# Nanobody variants against UPF0250 protein M301_2609

The nanobody covers a surface of UPF0250 protein M301_2609, from Pseudomonadota, where a helix lies beside a short helical turn and a neighbouring strand. Aliphatic side chains line this patch, with polar and acidic groups around them.

Target sequence: MADIEPHTAPPLIDFPTDFPIKVMGNTESQFPETVILLIQTIVPTFNPENIESRISSSGKYTSLTCTVRVESQVQLDDIYRLISAHPLVKFAL

Starting nanobody, 115 residues: QLQLVESGGGLVQAGGSMRLSCAASRNVSTWSWGWHRQAPGKQRELVAKIFLSLTIYADSVKGRFTISRDNTKNTVYLQMNSLKVEDTAVYYCAAQGFLEEPWYWGQGTQVTVSS

Predicted structure:
């Protein structure tokens, strides 16, 4: 049967899952170090080797894709709240 | 006070390899370490940074350079492979404790890549 996703319901995430959190900040800051420590306050087992990074072509900005093992929507939301509120974080997806 | 001493620079042919070392005078295993470089007439730029197991590289060196460290020796390394003439610069080791710590800089080591 060719089921399509529910068209009227929000997507549901099955937990636990490895979720890719994308964040951006200034290259000349401790933005990456800060993000690691913020995630670890919620997920103490988070391993920074699960981060992919890129420095923009101008060298001005750095993006991190942090793949985090999350256990619930509440935990995921808490991570985004901490990260998005931090002054060194320019953008979080 | 922290002292950083770079070594390993010199002259190398394009396509060659070189490893830079930076030894710290005390245990800084929890600090952020970086290599920066400054070519003649250019601004100093970040080449690579390591913090815990996170590594970050400038696009110009990604895939060719590898930063690593040996915490038992308080030493960080920059392995530079497939060197290009544009990699010619003075390379500086830098370290910073998290938050309020000032940056500590080495004196720099010259890397010259000849064609």
């Amino acid at each position: 049967m060719a089921d399509i996703e529910p068209h009227t319901a929000p997507p549901l995430i099955d937990f636990p899952t490895d979720f890719p959190i994308k964040v951006m900040g200034n290259t000349e800051s401790q933005f990456p170090e800060t993000v690691i420590l913020l995630i670890q306050t919620i997920v103490p087992t988070f391993n920074p080797e699960n981060i992919e990074s890129r420095i923009s072509s101008s060298g001005k900005y750095t993006s991190l894709t942090c793949t985090v093992r999350v256990e619930s929507q509440v935990q995921l939301d808490d991570i985004y709240r901490l990260i998005s509120a931090h002054p060194l974080v320019k953008f979080a997806l | 006070q922290l002292q950083l001493v770079e070594s390993g620079g010199g002259l190398v042919q394009a396509g060659g390899s070189m490893r830079l070392s930076c030894a710290a005078s005390r245990n800084v295993s929890t600090w952020s370490w970086g290599w920066h470089r400054q070519a003649p007439g250019k601004q100093r730029e970040l080449v690579a940074k390591i913090f815990l197991s996170l590594t970050i590289y400038a696009d110009s060196v990604k895939g060719r350079f590898t930063i690593s460290r040996d915490n038992t020796k308080n030493t960080v390394y920059l392995q530079m492979n497939s060197l290009k003439v544009e990699d010619t610069a003075v390379y500086y080791c830098a370290a910073q404790g998290f938050l309020e710590e000032p940056w500590y800089w080495g004196q720099g080591t010259q890397v010259t890549v000849s064609s």

At the outset, the binder's CDR2 lays F51, L54 and I56 across a stretch that includes target P32, I36, I51 and I55. Binder S32 and K49 engage target E33, while CDR3 meets target Q30, E33 and L37.

All structures and outcomes here are computed rather than measured, so real binding may differ. Each trial modifies the working design, meaning the best variant so far, and is compared with it.

## Trial 1: L54W

For L54W, the model expects binding to fall sharply. In CDR2, L54 rests against target P32, I36 and I51. The tryptophan variant cannot be placed reliably, so there are no new contacts to explain the loss in this background. The working design is unchanged.

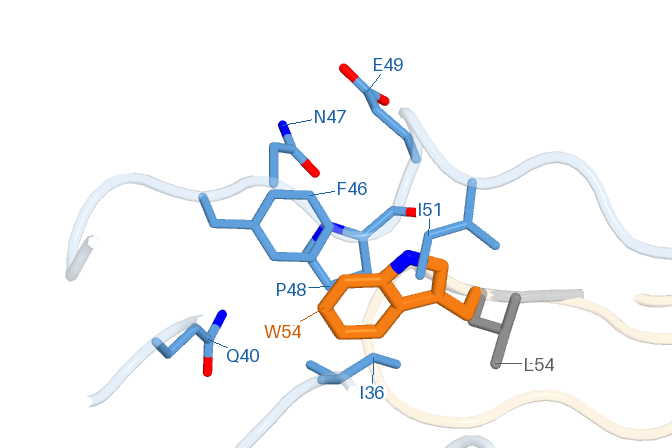
L54W overlaid on the earlier pose near target I36, P48 and I51, with the old side chain gray, the new one orange and target residues blue. Dashes in these pictures mark polar contacts in a single prediction; some don't hold up in repeat predictions, and the text doesn't count them.

## Trial 2: F51N, L54H and I56R

Judged against the working design, the predicted hold of the F51N, L54H and I56R variant is far looser. The original CDR2 side chains together cover target P32, E33, I36, I51 and I55, and no dependable pose emerges without them. Polar groups probably suit this largely hydrophobic patch poorly, though no single replacement can be blamed. None is kept.

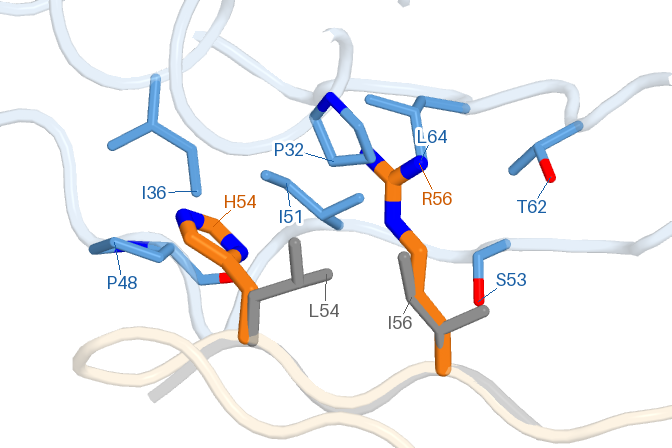
I56R and L54H overlaid on the earlier pose, near target P32, I36, I51 and T62.

## Trial 3: F98V

Predicted affinity after F98V stands above that of the working design. In CDR3, F98 lies against target E33 and L37, whereas valine only grazes target Q30 and L37. The lighter contact does not itself explain the gain, but a smaller side chain may be easier to accommodate beside the helix. F98V is carried forward.

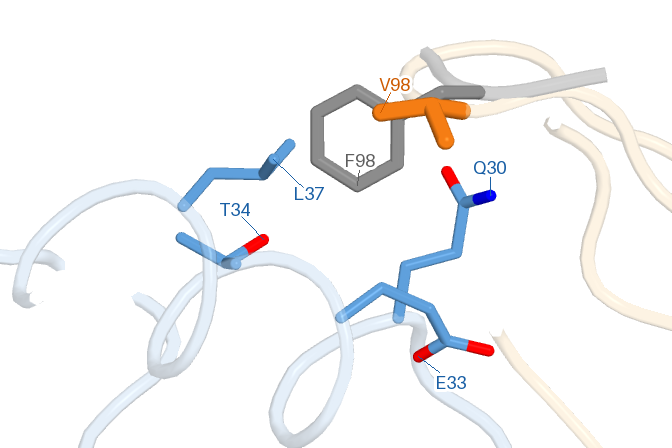
F98V beside target Q30, E33 and L37.

## Trial 4: I56S

The binder with I56S is predicted to underperform the working design by a wide margin. I56 supplies nonpolar contact with target P32 and I55, and the serine variant has no trustworthy placement. Serine is probably too small and polar to cover that surface, so isoleucine stays.

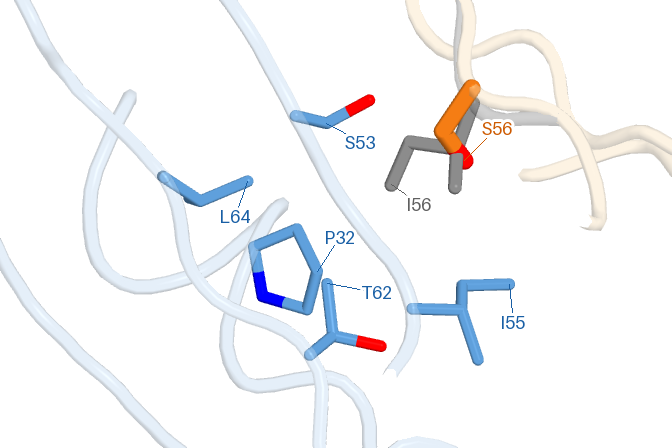
I56S overlaid on the earlier pose, near target P32, I55 and T62.

## Trial 5: S53M

With S53M, modelled binding comes out weaker than for the working design. Binder S53, in CDR2, hydrogen bonds to target N47 and the backbone of target E49. Methionine lies against target P48 and E49 but makes neither bond. The added packing, including binder L54 against target P32, apparently fails to make up for the lost hydroxyl. Serine is retained.

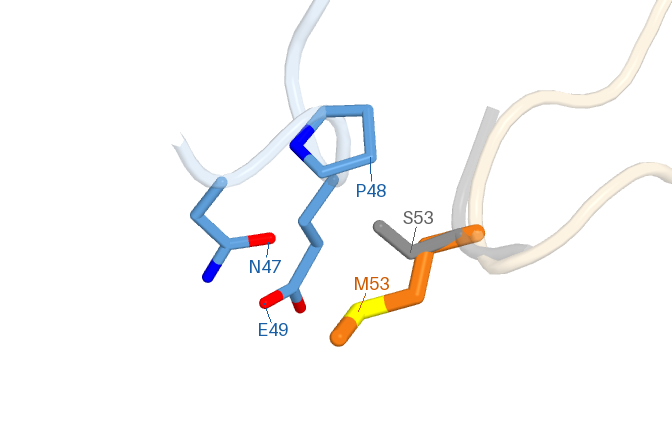
S53M beside target N47, P48 and E49.

## Trial 6: S53T, V98G and L99I

Introduced together, S53T, V98G and L99I are a predicted setback for binding. Beforehand, binder S53 bonds to target N47 and E49, V98 brushes the helix, and the L99 backbone bonds to target Q30. The variant's pose is uncertain, and the effects of new branching at 53 and 99 cannot be separated from the loss of a side chain at 98. The set is dropped.

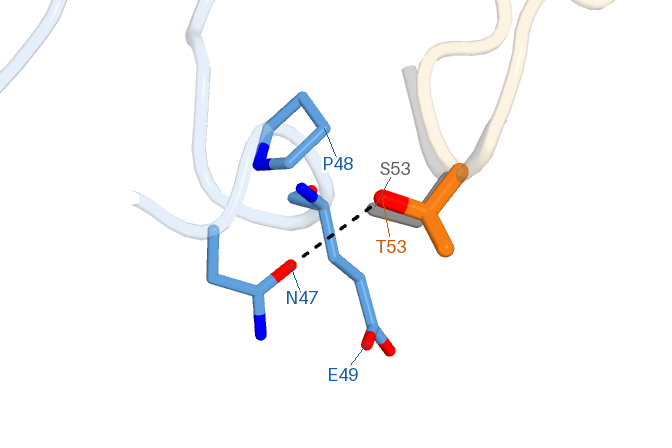
S53T beside target N47, P48 and E49.

## Trial 7: S32N

For S32N, the model expects a steep drop in binding. In CDR1, S32 sits against target E33 and hydrogen bonds to it. Asparagine can also donate hydrogen bonds, yet the variant finds no reliable pose, suggesting that the site needs serine's short reach. S32 stays.

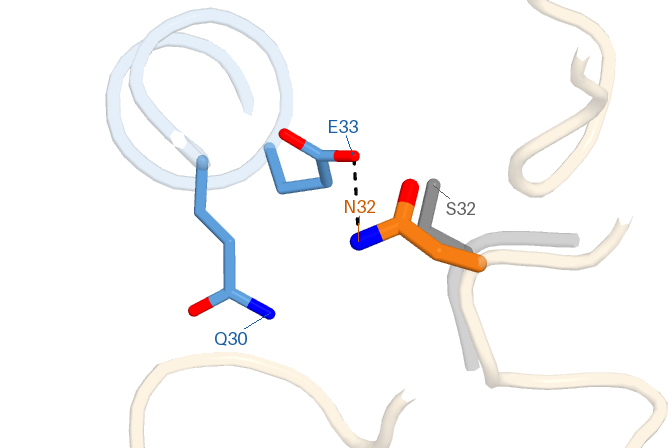
S32N beside target Q30 and E33.

## Trial 8: L54W

Judged against the working design, the L54W variant's predicted hold is far firmer. Leucine here contacts target I36 and I51. Tryptophan keeps both, reaches target P32 and L64, and hydrogen bonds to target S53, while binder I56 loses contact with target P32. The indole plausibly fills the space between helix and strand while offering a polar NH.

This replacement ranks far lower in trial 1, where the only difference is phenylalanine at binder position 98, so its predicted value depends on a residue in another loop. L54W joins the working design.

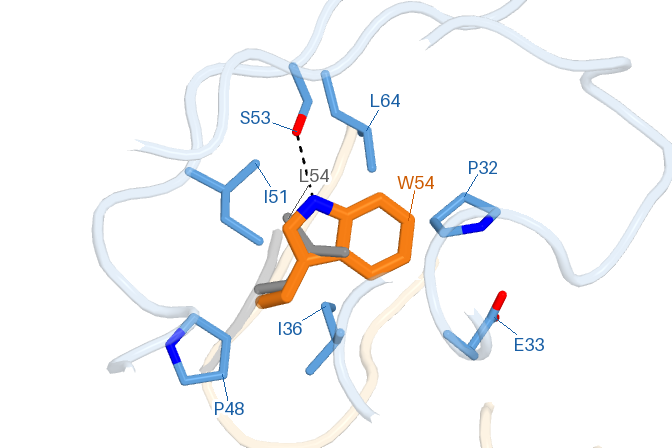
L54W among target P32, I36, I51, S53 and L64.

## Trial 9: S32I

Computed affinity after S32I stands far below that of the working design. Isoleucine cannot reproduce serine's hydrogen bond to target E33, and the model cannot settle on a pose. Nonpolar bulk beside a carboxylate is a likely liability. The replacement is discarded.

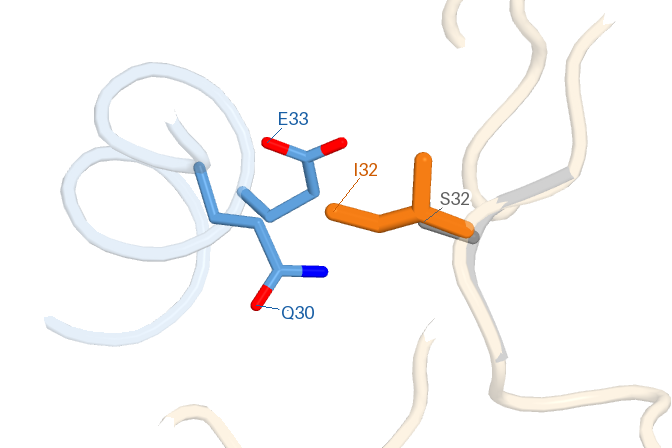
S32I overlaid on the earlier pose, near target Q30 and E33.

## Trial 10: F51L, S53K and I56Y

The binder with F51L, S53K and I56Y is expected to fall well short of the working design. F51 covers target E33, I36 and L37, binder S53 bonds to target N47 and E49, and I56 meets target S53 and I55. No credible pose follows the change. The lost ring, the lost serine hydroxyl or the extra bulk could each contribute, and all three replacements are left behind.

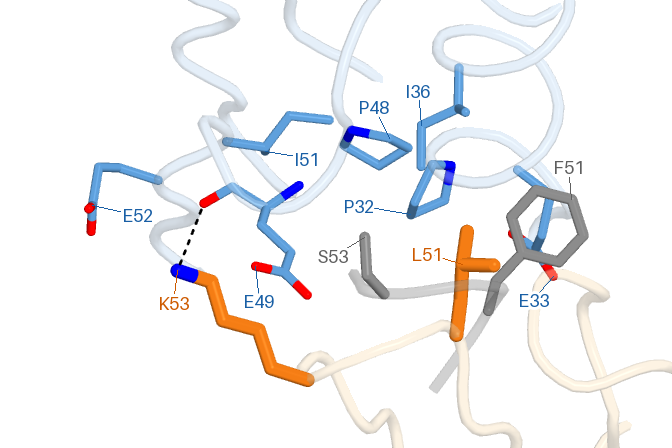
F51L and S53K near target E33, I36, P48 and E49.

## Trial 11: T55D

With T55D, predicted binding comes out much weaker. In CDR2, T55 makes only glancing contact with target S53, and the aspartate variant's placement is unresolved. So slight a contact does not explain the loss; the added charge or an altered loop conformation might. Threonine remains.

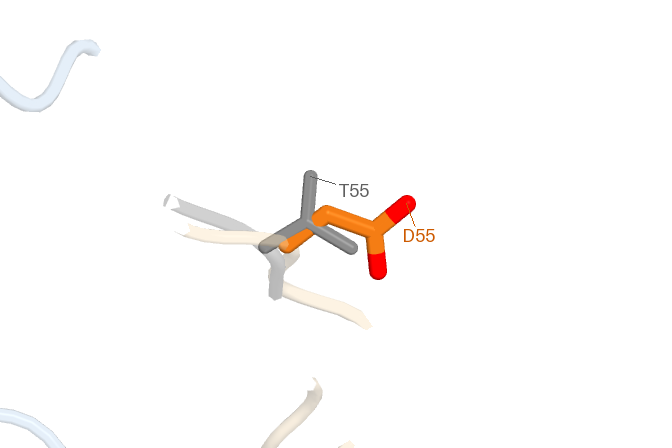
T55D overlaid on the earlier pose, with no target residue close enough to draw.

## Trial 12: L99G

Introduced into this binder, L99G is a predicted improvement. In the working design, L99 of CDR3 has no persistent target contact, whereas the glycine backbone hydrogen bonds to target Q30. Elsewhere, binder L52 loosens against target P48. Leucine makes the same backbone bond in an earlier background, so glycine's flexibility may simply help the loop regain it. L99G is adopted.

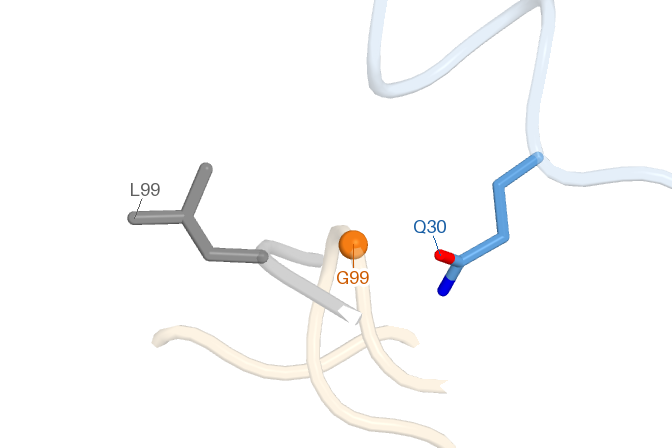
L99G beside target Q30.

## Trial 13: S32E

For S32E, the model expects binding to fall a long way. The serine that bonds to target E33 gives way to a longer, acidic side chain, leaving no convincing pose. Charge repulsion may contribute, but the losses with neutral asparagine and isoleucine suggest that size also matters. Serine is kept.

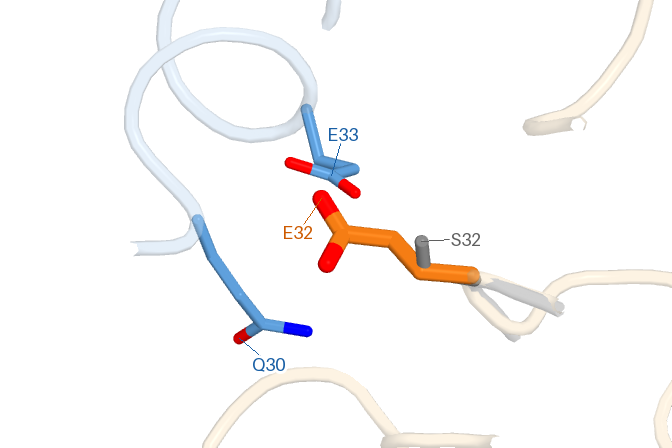
S32E overlaid on the earlier pose, near target Q30 and E33.

## Trial 14: L52I

Judged against the working design, the L52I variant's modelled hold is about the same. In CDR2, leucine skims target I36, Q40 and P48, while isoleucine settles against P48. The two isomers seem to offer comparable nonpolar cover, and the working design keeps L52.

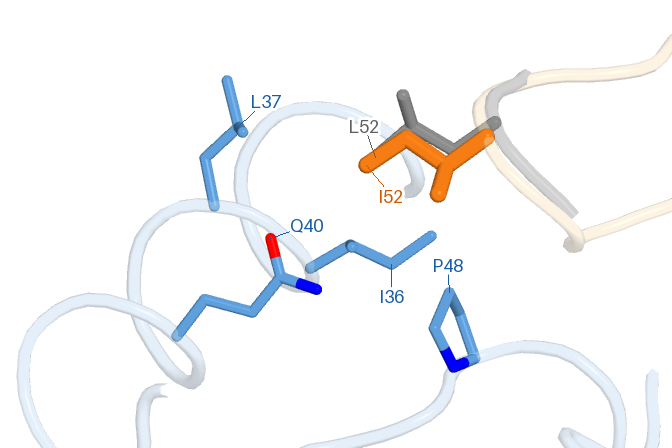
L52I near target I36, Q40 and P48.

## Trial 15: S32R, S53T and Y57F

Predicted affinity after S32R, S53T and Y57F stands far below that of the working design. The pose shifts, and none of the new residues keeps a stable target contact. Gone are the serines' bonds to target E33, N47 and E49, the light touch of CDR2 residue Y57 on target I55, and the packing of binder Q96 against target Q30. Arginine's bulk fits the pattern at position 32, but its effect is not isolated. The set is discarded.

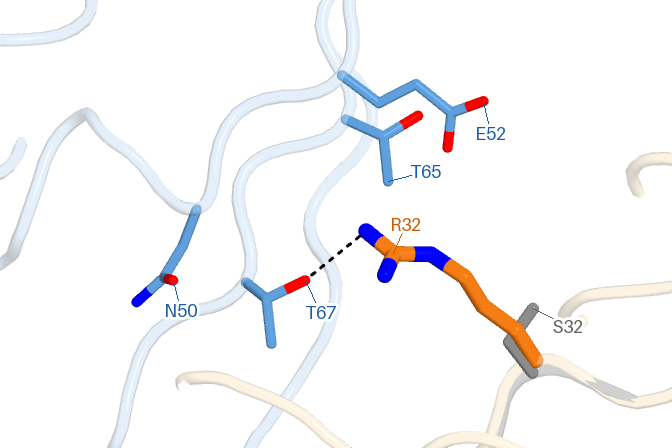
S32R with the old binder overlaid on the new pose, near target N50, E52, T65 and T67.

## Trial 16: I56T

The binder with I56T is predicted to underperform the working design. Isoleucine presses against target S53 and I55, whereas threonine only just reaches target S53. Since threonine preserves the branching, this result and I56S together suggest a need for nonpolar reach toward the strand. I56T is not kept.

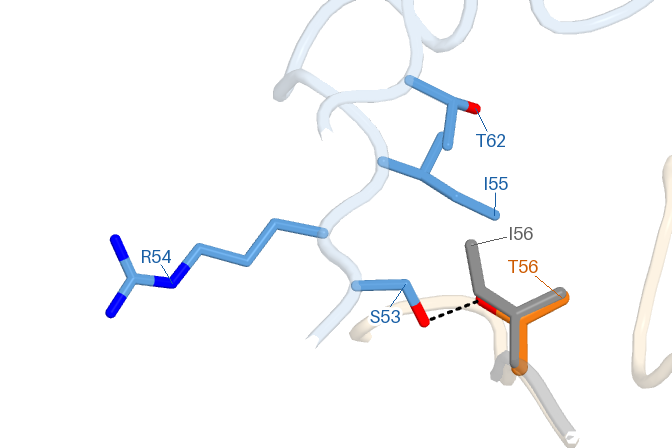
I56T beside target S53, I55 and T62.

## Trial 17: W33M, K49R and I56L

With W33M, K49R and I56L, computed binding comes out stronger than for the working design. In CDR2, arginine preserves lysine's salt bridge to target E33 and adds hydrogen bonds to the backbone of target T27 and S29, as its broad guanidinium group allows. Leucine at 56 keeps contact with target I55 and trades target S53 for T62. Binder position 33, in CDR1, has no lasting target contact before or after. The gain cannot be assigned to any one replacement, and all three are carried forward.

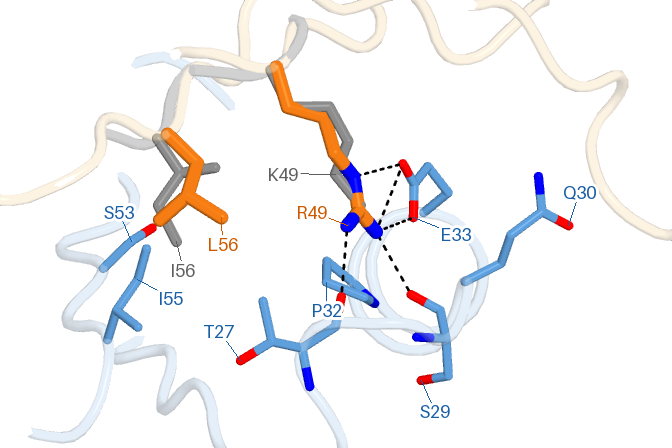
K49R and I56L near target T27, S29, E33 and I55.

## The best-ranked design

The best design of the series carries W33M, K49R, L54W, I56L, F98V and L99G. Its predicted binding is far stronger than that of the start, and its interface is modelled with confidence.

Final sequence: QLQLVESGGGLVQAGGSMRLSCAASRNVSTWSMGWHRQAPGKQRELVARIFLSWTLYADSVKGRFTISRDNTKNTVYLQMNSLKVEDTAVYYCAAQGVGEEPWYWGQGTQVTVSS

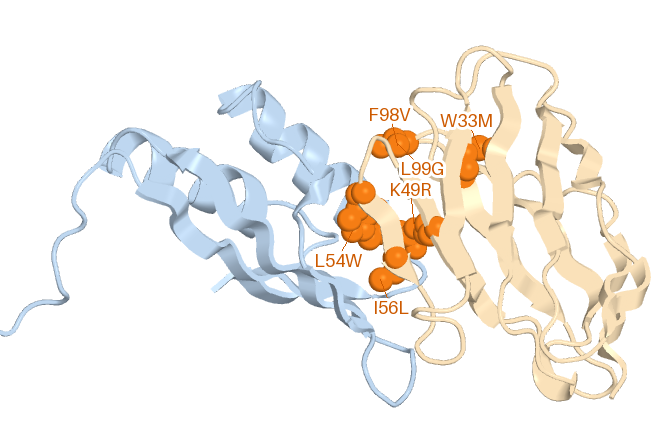
The whole final complex, with the target pale blue, the binder pale orange and side chains that differ from the start shown as orange spheres.

## What this target wants from a binder

The predictions favor a hydrophobic CDR2 face, with F51 on the target helix, leucine or isoleucine at 52, W54 between helix and strand, and leucine or isoleucine at 56 against target I55. Tryptophan at 54 helps alongside V98, which ends up against target E33 and L37, but hurts alongside F98.

Around that core, they favor closely fitted polar contacts. Binder S32 and a basic residue at 49 engage target E33, and binder S53 bonds to target N47 and E49. In CDR3, Q96 and the backbones of G97 and G99 hold target Q30.

The predictions argue against larger side chains at binder position 32, methionine at 53, aspartate at 55 and small polar residues at 56. Replacing F51 also looks risky, although that evidence comes only from combined edits.